# Reworking a helical minibinder against an epoxide hydrolase

The target is an epoxide hydrolase from Xylariomycetidae, or possibly one domain of it: MTGDSKDSLISALCGPEIWQWDSNGSCSISFKKDGTGLLRAGAELSIFIAAEFAWELKSSENTEDNPSFDIQITLTTRVHPYLRESRQHYTLLNEQALTSAAFQPKTYTIRLEEGRFDEPATPCVNSPPFLHRPPKFALRLSFDKSPFPPLEEWREEAKFAAEQCRFWEYKEFADKEVPRDGVLAALLHKVTG

The starting binder has 63 residues: MSRRERRRIRRRRLRRAIRRSIRIIRSAIRAARRTGGSETALRWVRIALDNLERLRRMYRAAA

Structure prediction before any mutation:
Amino acid sequence: MTGDSKDSLISALCGPEIWQWDSNGSCSISFKKDGTGLLRAGAELSIFIAAEFAWELKSSENTEDNPSFDIQITLTTRVHPYLRESRQHYTLLNEQALTSAAFQPKTYTIRLEEGRFDEPATPCVNSPPFLHRPPKFALRLSFDKSPFPPLEEWREEAKFAAEQCRFWEYKEFADKEVPRDGVLAALLHKVTG
Amino acid sequence: MSRRERRRIRRRRLRRAIRRSIRIIRSAIRAARRTGGSETALRWVRIALDNLERLRRMYRAAA
């Protein structure tokens, strides 16, 4: 029973290719079943973190209706595979932006939810919904604290990025955008499928 | 959603990105001053400026 719940969590966590904070994919996290993952922090075409990490799911004995799980994440300096070819253009990544403290093991409490969620980067809709409809997402991954390093773990030369973007506040990530134009068709497909 | 609406949304997103990029540049310059103009800090400023130029080109192309 506990093993089935843990396997289901791992499948859900690793199912999405990426968990996005923003629709442009500037800030994201992804997990693989082999115990590795990728963390990206960027803004407006700049990339500051593009790190592979190791992760391990810790046992949780609190598997209630709204389960929370502890996970250990250890960032490495190894560059995100999608950027390896471009490394010489992005030589100021990972250890060039972050102090050694950022690469120590850290424990997080995570939660996975199904529902209808706003894009984490723009959770408020101030425009009339019928004229400007922000995207909705079916899945949300939440952390008790941001997986992005806090300000103290940024080197002085790169602190401007963290100060301006406030990456340490990014604790929610989304996946599975709900199609706005095809919502009815998608619902009919689910019923028949 | 019409093609005109999609273009308007794209341009709005680019305007926001340009404004954020300008704020990032200002902060990078401030960081360069705090570090006495270190080579690393000046490289960050150059990268941010190049990216602003790219965003402005994308905005003009979305017209």

The site of interest includes a helical stretch of the target from Glu156 to Gln164, the strand residues Ala43, Ser46 and Phe48, and loops carrying Glu44, Leu45, Leu92 and His132. The binder is an arginine-rich pair of helices, which at the outset has no reliable placement on the target. Every structure and every change in binding here is predicted rather than measured. Each variant is built on the current lead, the best design so far, and compared with it.

## R20K and A28L

Binder Arg20 and Ala28, both in the first helix, have no dependable contacts to begin with. Once R20K and A28L are in place, the binder is predicted to bind more loosely. Lysine keeps the charge and leucine adds hydrophobic bulk, but the complex remains too uncertain to explain the loss.

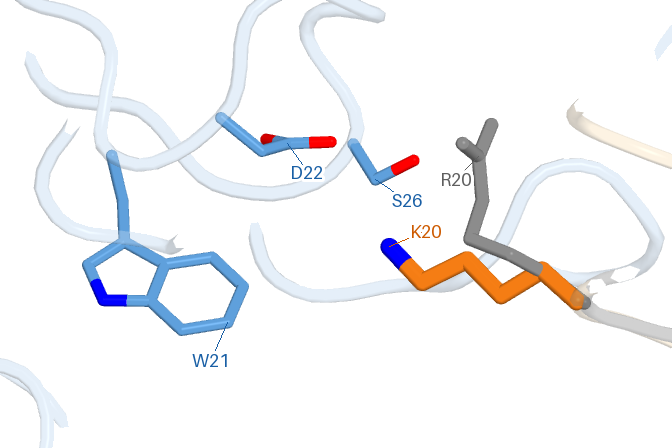
R20K near target Trp21, Asp22 and Ser26, with the old binder laid onto the new pose; in close-ups the old side chain is gray, the new one orange and the target's residues blue. These views use one predicted model apiece and draw its polar contacts as dashes; the text goes by what most predictions agree on, which may be fewer bonds.

## A28V and W44R

Ala28 becomes a β-branched valine, while Trp44 in the binder's second helix, also without known partners, trades its aromatic rings for a positive charge. Following these replacements, predicted binding is weaker. There is still no settled pose from which to read a cause.

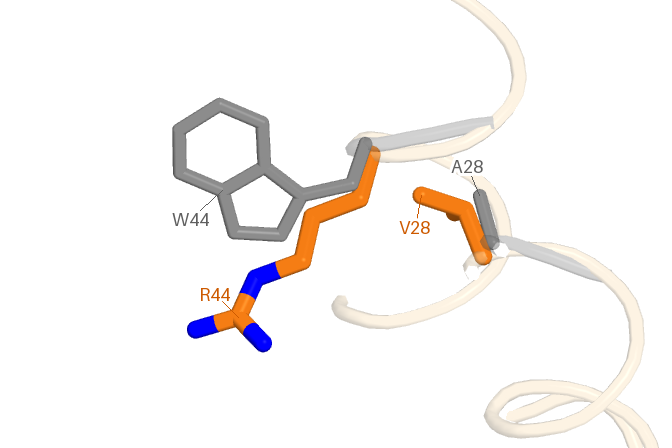
W44R and A28V, with the old binder laid onto the new pose and no target residue close enough to draw.

## R6E and R34Y

These replacements remove two arginines from the first helix, neither with an established contact. The computed verdict is that the pair destabilizes binding. The binder is less positively charged but no better placed, so the reason stays open.

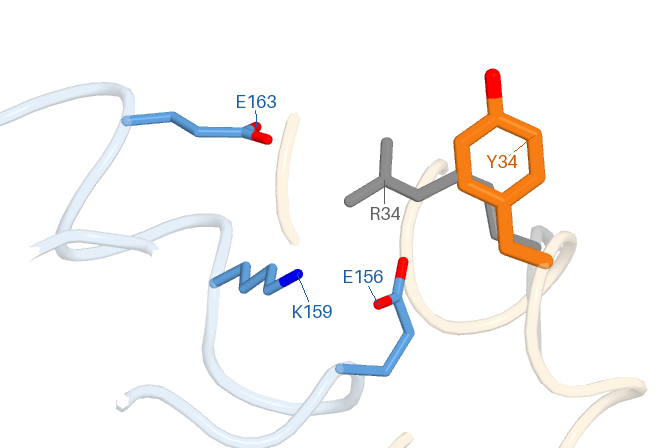
R34Y with target Glu156, Lys159 and Glu163.

## S27T and N51H

Ser27 in the first helix and Asn51 in the second, both lacking defined partners, give way to larger polar residues. Carrying S27T and N51H, the design is probably a weaker binder than the current lead. Neither new side chain can be located reliably on the target.

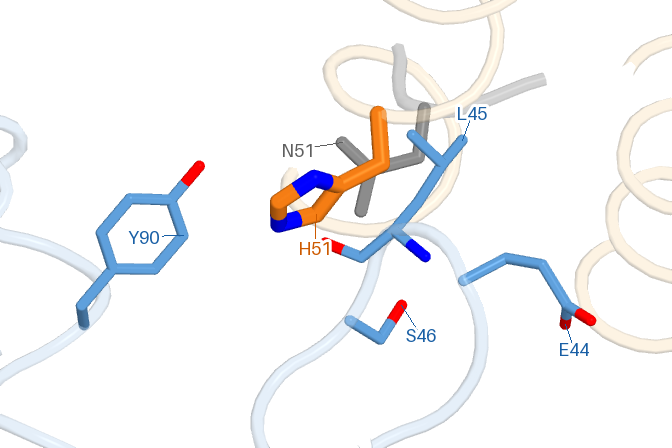
N51H with target Glu44, Leu45, Ser46 and Tyr90.

## A31K and S38R

Positive charges replace Ala31 in the first helix and Ser38 in the connecting loop, where no contacts can yet be assigned. With A31K and S38R, the binder likely ranks below the current lead. Although the site has several glutamates, the extra charge yields no well-defined complex.

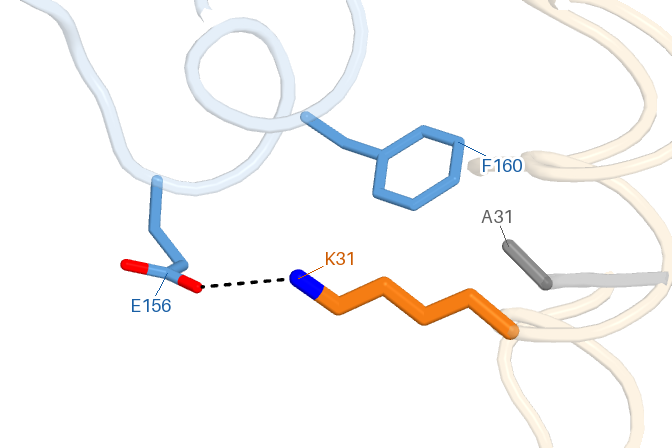
A31K with target Glu156 and Phe160, the old binder laid onto the new pose.

## I24V and L55R

Ile24 in the first helix loses a carbon and Leu55 in the second becomes charged; neither has a known partner so far. Compared with the current lead, this variant gives looser predicted binding. Both replacements reduce hydrophobic surface, but the docking is too uncertain to blame that. The starting design remains the lead.

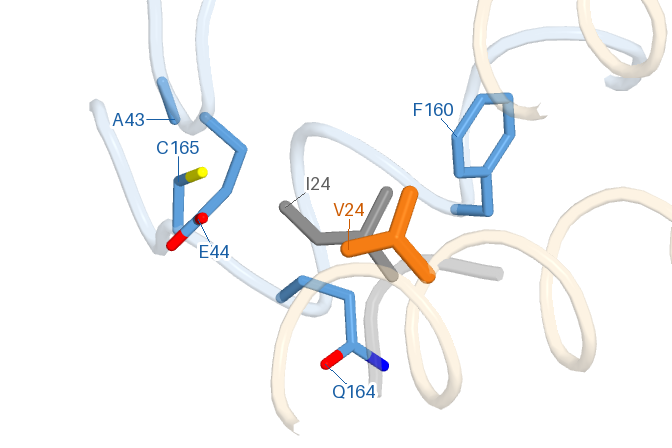
I24V with target Ala43, Glu44, Phe160, Gln164 and Cys165.

## W44Y and I47A

Trp44 and Ile47 lie about a turn apart on the second helix, with no trustworthy contacts. Once both are replaced, the binder is predicted to bind far more tightly, and this variant becomes the current lead.

A defined interface now appears. Tyr44 packs against target Phe48, Leu92, Glu157, Ala158 and Phe160, and hydrogen-bonds to the backbone of Leu92. Ala47 only grazes target His89 and Leu92. Tyrosine plausibly suits this spot because its ring fills a largely hydrophobic recess while its hydroxyl can satisfy a main-chain group. The smaller alanine may let the helix approach, though the two effects cannot be separated.

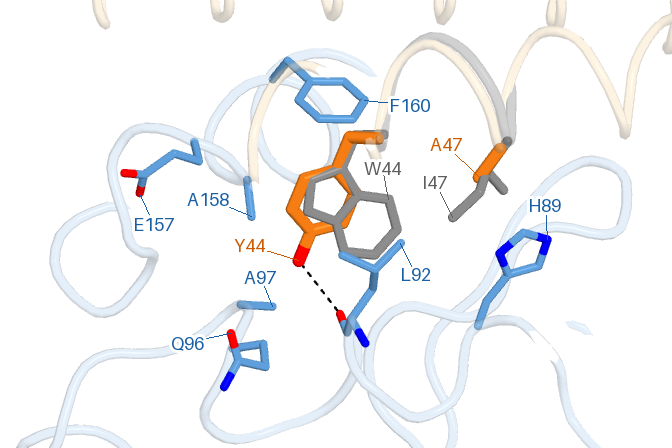
W44Y and I47A with target His89, Leu92, Gln96, Ala97, Glu157, Ala158 and Phe160.

## R20F and D50E

Binder Arg20 lies against target Glu44 and forms a salt bridge with it, while Asp50 in the second helix has no persistent contact. Following R20F and D50E, the binder is expected to bind more weakly.

Phe20 packs against target Ala43, Glu44 and Gln164, and Glu50 finds no steady partner. The pose shifts: binder Arg16 takes over the bridge to Glu44 and Leu14 reaches target Leu45. Meanwhile, binder Ile9 leaves His132, and Ile24 and Ser27 lose their contacts with Gln164. The new contacts apparently fail to repay those lost.

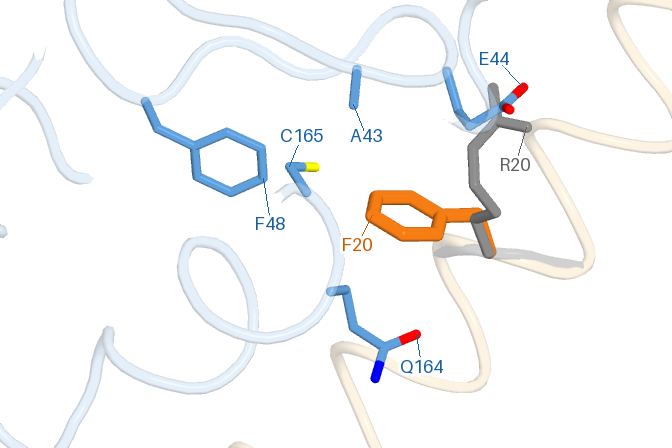
R20F with target Ala43, Glu44, Phe48, Gln164 and Cys165, the old binder laid onto the new pose.

## R23M and Y44L

Arg23 in the first helix just brushes target Gln164, whereas Tyr44 sits among Phe48, Leu92 and Phe160. The computed verdict on R23M with Y44L is strongly destabilizing. The binder no longer docks reliably. Leucine offers neither a ring nor a hydroxyl, making it the likelier cause, since Arg23 contributes so little contact.

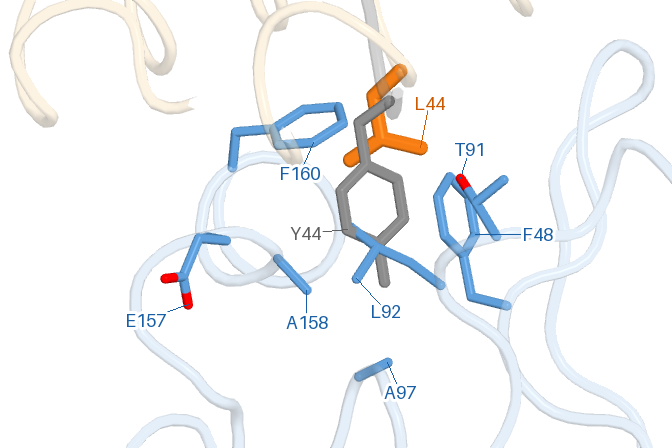
Y44L with target Phe48, Thr91, Leu92, Ala97, Glu157, Ala158 and Phe160.

## S21F and R43K

Ser21 in the first helix lightly touches target Glu44, and Arg43 in the second rests on target Leu92. Carrying S21F and R43K, the design is probably a weaker binder than the current lead.

Lys43 keeps the Leu92 contact and Phe21 reaches target Ser46. Binder Ala17 now packs against Glu44, but Arg20 no longer does. The bulky ring may disturb how the first helix lies, although the lysine could also contribute.

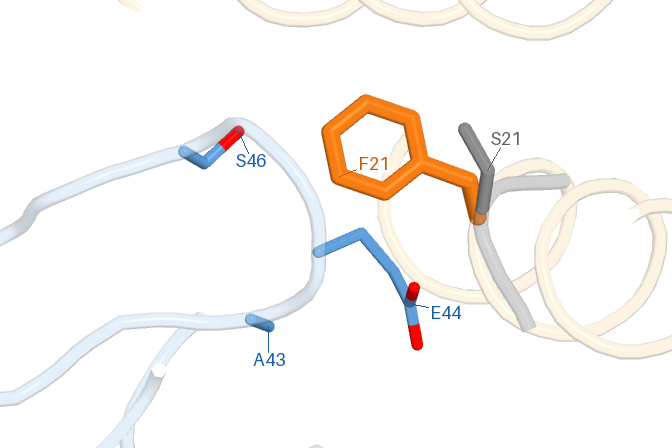
S21F with target Ala43, Glu44 and Ser46.

## R34K and Y44F

Binder Arg34 forms a salt bridge with target Glu156, and Tyr44 makes its ring contacts and its hydrogen bond to the Leu92 backbone. With R34K and Y44F, the binder likely ranks far below the current lead.

The defined pose disappears despite the conservative chemistry. Lysine retains the charge, but phenylalanine lacks the hydroxyl, so I suspect the lost hydrogen bond. This pair alone cannot establish that.

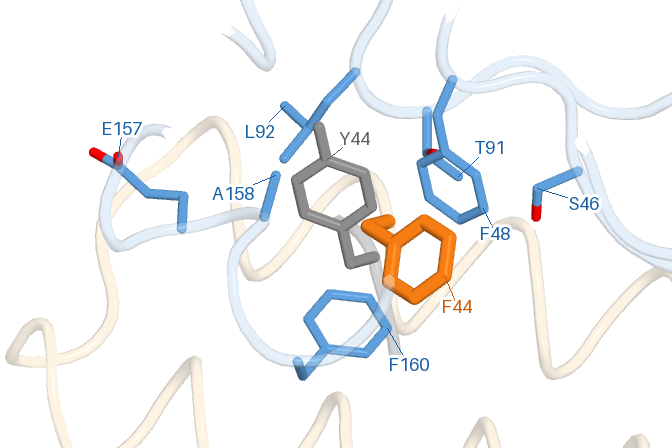
Y44F with target Ser46, Phe48, Thr91, Leu92, Glu157, Ala158 and Phe160.

## R43P and N51F

On the second helix, Arg43 rests on target Leu92, while Asn51 packs against Leu45 and hydrogen-bonds to Ser46. Compared with the current lead, R43P with N51F produces much looser predicted binding.

No dependable pose survives. Proline could distort the helix immediately before Tyr44, and phenylalanine puts a large ring where a small amide made a hydrogen bond. Either might be enough.

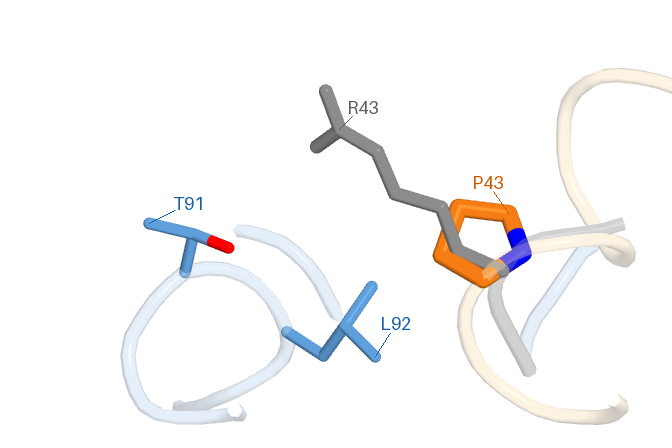
R43P with target Thr91 and Leu92, the variant laid onto the earlier design's pose.

## R13P and R23Q

Binder Arg13 hydrogen-bonds to target His132, and Arg23 skims Gln164. Once R13P and R23Q are introduced, the binder is predicted to bind more loosely.

Gln23 keeps the glancing contact, but Pro13 has no steady partner. Binder Ile9 loses its packing on His132, and Ile24 trades Gln164 for target Glu44. Proline probably costs both the hydrogen bond and some regularity in the first helix, yet the pose holds.

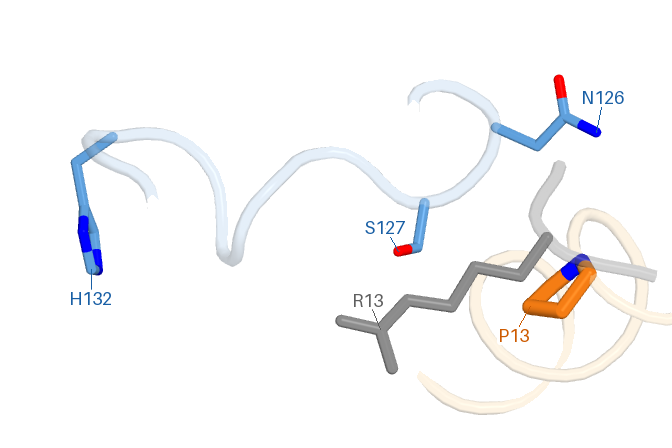
R13P with target Asn126, Ser127 and His132.

## R34L and Y44R

Here the replacements affect Arg34, which bridges to target Glu156, and Tyr44, which lies between target Leu92 and Phe160. Following R34L and Y44R, predicted binding is far weaker.

The binder again loses its placement. Leucine cannot form the salt bridge, and a flexible, charged arginine seems poorly matched to the tyrosine's largely nonpolar surroundings, even with Glu157 nearby. The lead is still the W44Y and I47A design.

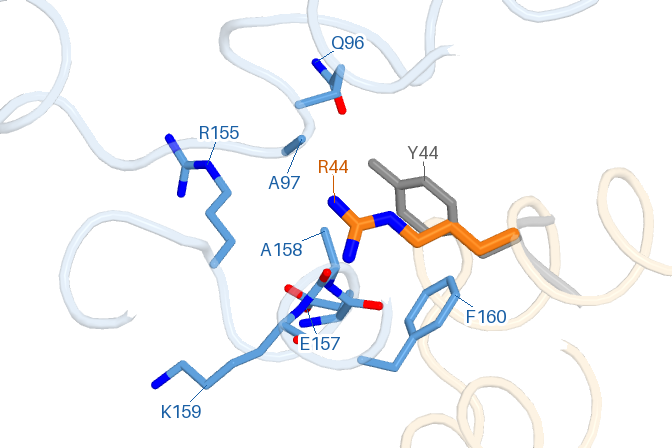
Y44R with target Gln96, Ala97, Arg155, Glu157, Ala158, Lys159 and Phe160, the variant laid onto the earlier design's pose.

## I24L and S27G

Binder Ile24 and Ser27 both pack against target Phe160 and Gln164, and the serine also hydrogen-bonds to Gln164. The computed verdict on I24L with S27G is strongly stabilizing, and this variant becomes the current lead.

Leu24 keeps both partners and adds target Ala43 and Glu44, while Gly27 only brushes Phe160. Leu24 and Arg20 each gain a backbone hydrogen bond to Gln164. Glycine usually costs helix stability, but removing the serine side chain may let this helix settle closer as leucine spreads across the site. The gain belongs to the pair.

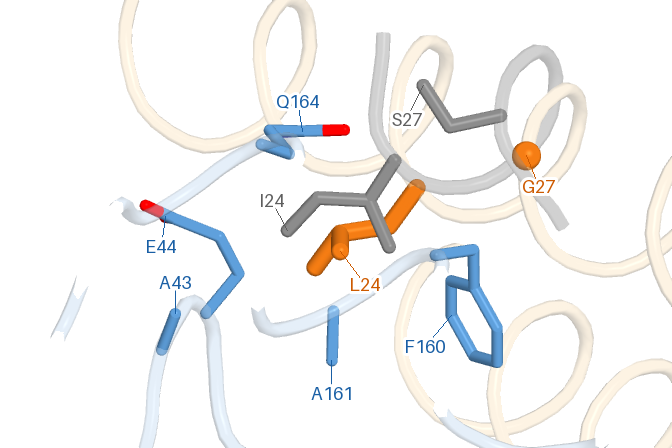
I24L and S27G with target Ala43, Glu44, Phe160, Ala161 and Gln164.

## R20F and R34K

Binder Arg20 now packs and pairs with target Glu44 and has its backbone bond to Gln164; Arg34 bridges to Glu156. Carrying R20F and R34K, the design probably binds about as well as the current lead, which stays in place.

Phe20 keeps the backbone bond and packs against target Ala43, Glu44, Gln164 and Cys165, perhaps offsetting the lost salt bridge. Binder Ala17 gains contact with Glu44 as Leu24 loses it. Lys34 preserves the Glu156 bridge, which strengthens the suspicion that Y44F caused the earlier collapse. Phe20 is evidently tolerable in this setting, though its partner replacement and the background both differ from before.

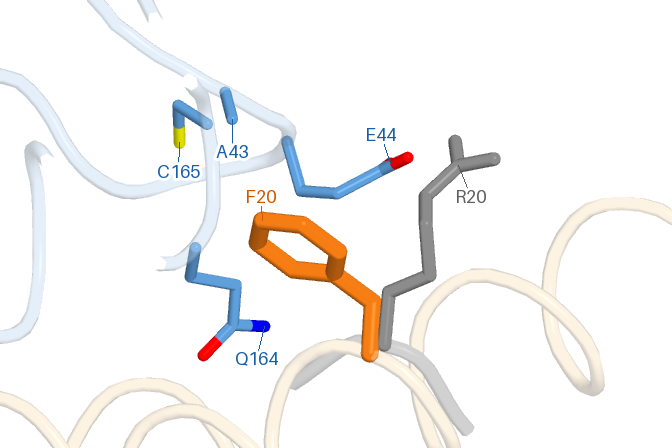
R20F with target Ala43, Glu44, Gln164 and Cys165.

## I9V and D50E

In the current lead, Ile9 only grazes target His132 and Asp50 has no lasting contact. With I9V and D50E, the binder likely ranks alongside the lead, and neither replacement is kept.

Val9 packs against His132 and Glu50 just reaches target Gln88. Both appear peripheral enough that such modest changes matter little.

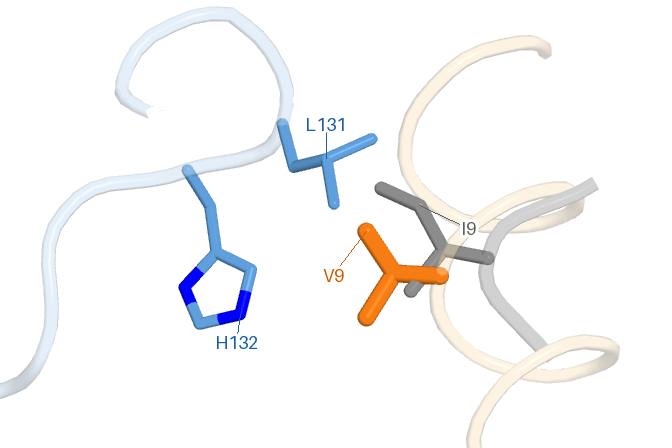
I9V with target Leu131 and His132.

## The final design

The best design overall carries I24L, S27G, W44Y and I47A: MSRRERRRIRRRRLRRAIRRSIRLIRGAIRAARRTGGSETALRYVRAALDNLERLRRMYRAAA

It is predicted to bind far better than the starting design, with a well-defined interface involving both helices.

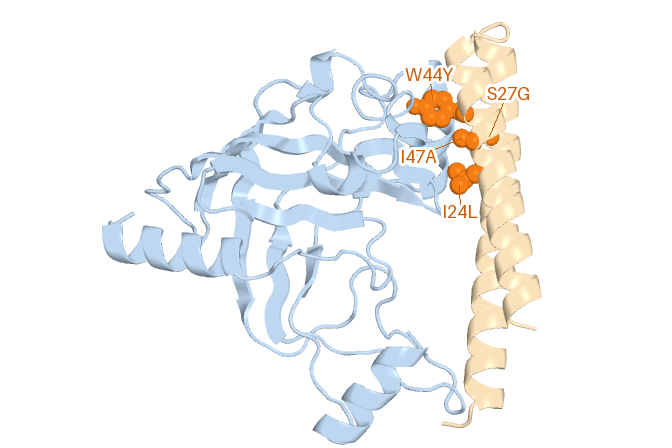
The whole final complex, with the target pale blue, the binder pale orange and the side chains that differ from the start as orange spheres.

## What this target wants from a binder

Above all, the predictions favor tyrosine at binder position 44, its ring against target Phe48, Leu92 and Phe160, with a hydrogen bond to the Leu92 backbone. Alanine at 47 accompanies it. On the first helix they favor leucine at 24 together with glycine at 27, facing target Phe160 and Gln164. Both gains pair a well-fitted larger side chain with a very small one a turn away.

Around this core, binder position 34 suits a positive residue for target Glu156, and position 20 accepts arginine or, in the final background, phenylalanine beside target Glu44. Binder Asn51 supplies a hydrogen bond to target Ser46. Binder Arg54 and Leu55 cover target Leu45, Arg43 rests on Leu92, Ala28 meets Phe160, and Thr35, Thr40 and Ala41 lie against Glu157, although none is tested alone.

The predictions argue against leucine, phenylalanine or arginine in place of Tyr44, against proline within either helix, and against bulky rings at binder positions 21 and 51. Each of these cautions is inferred from paired replacements, and the case for preserving Tyr44 is the most consistent.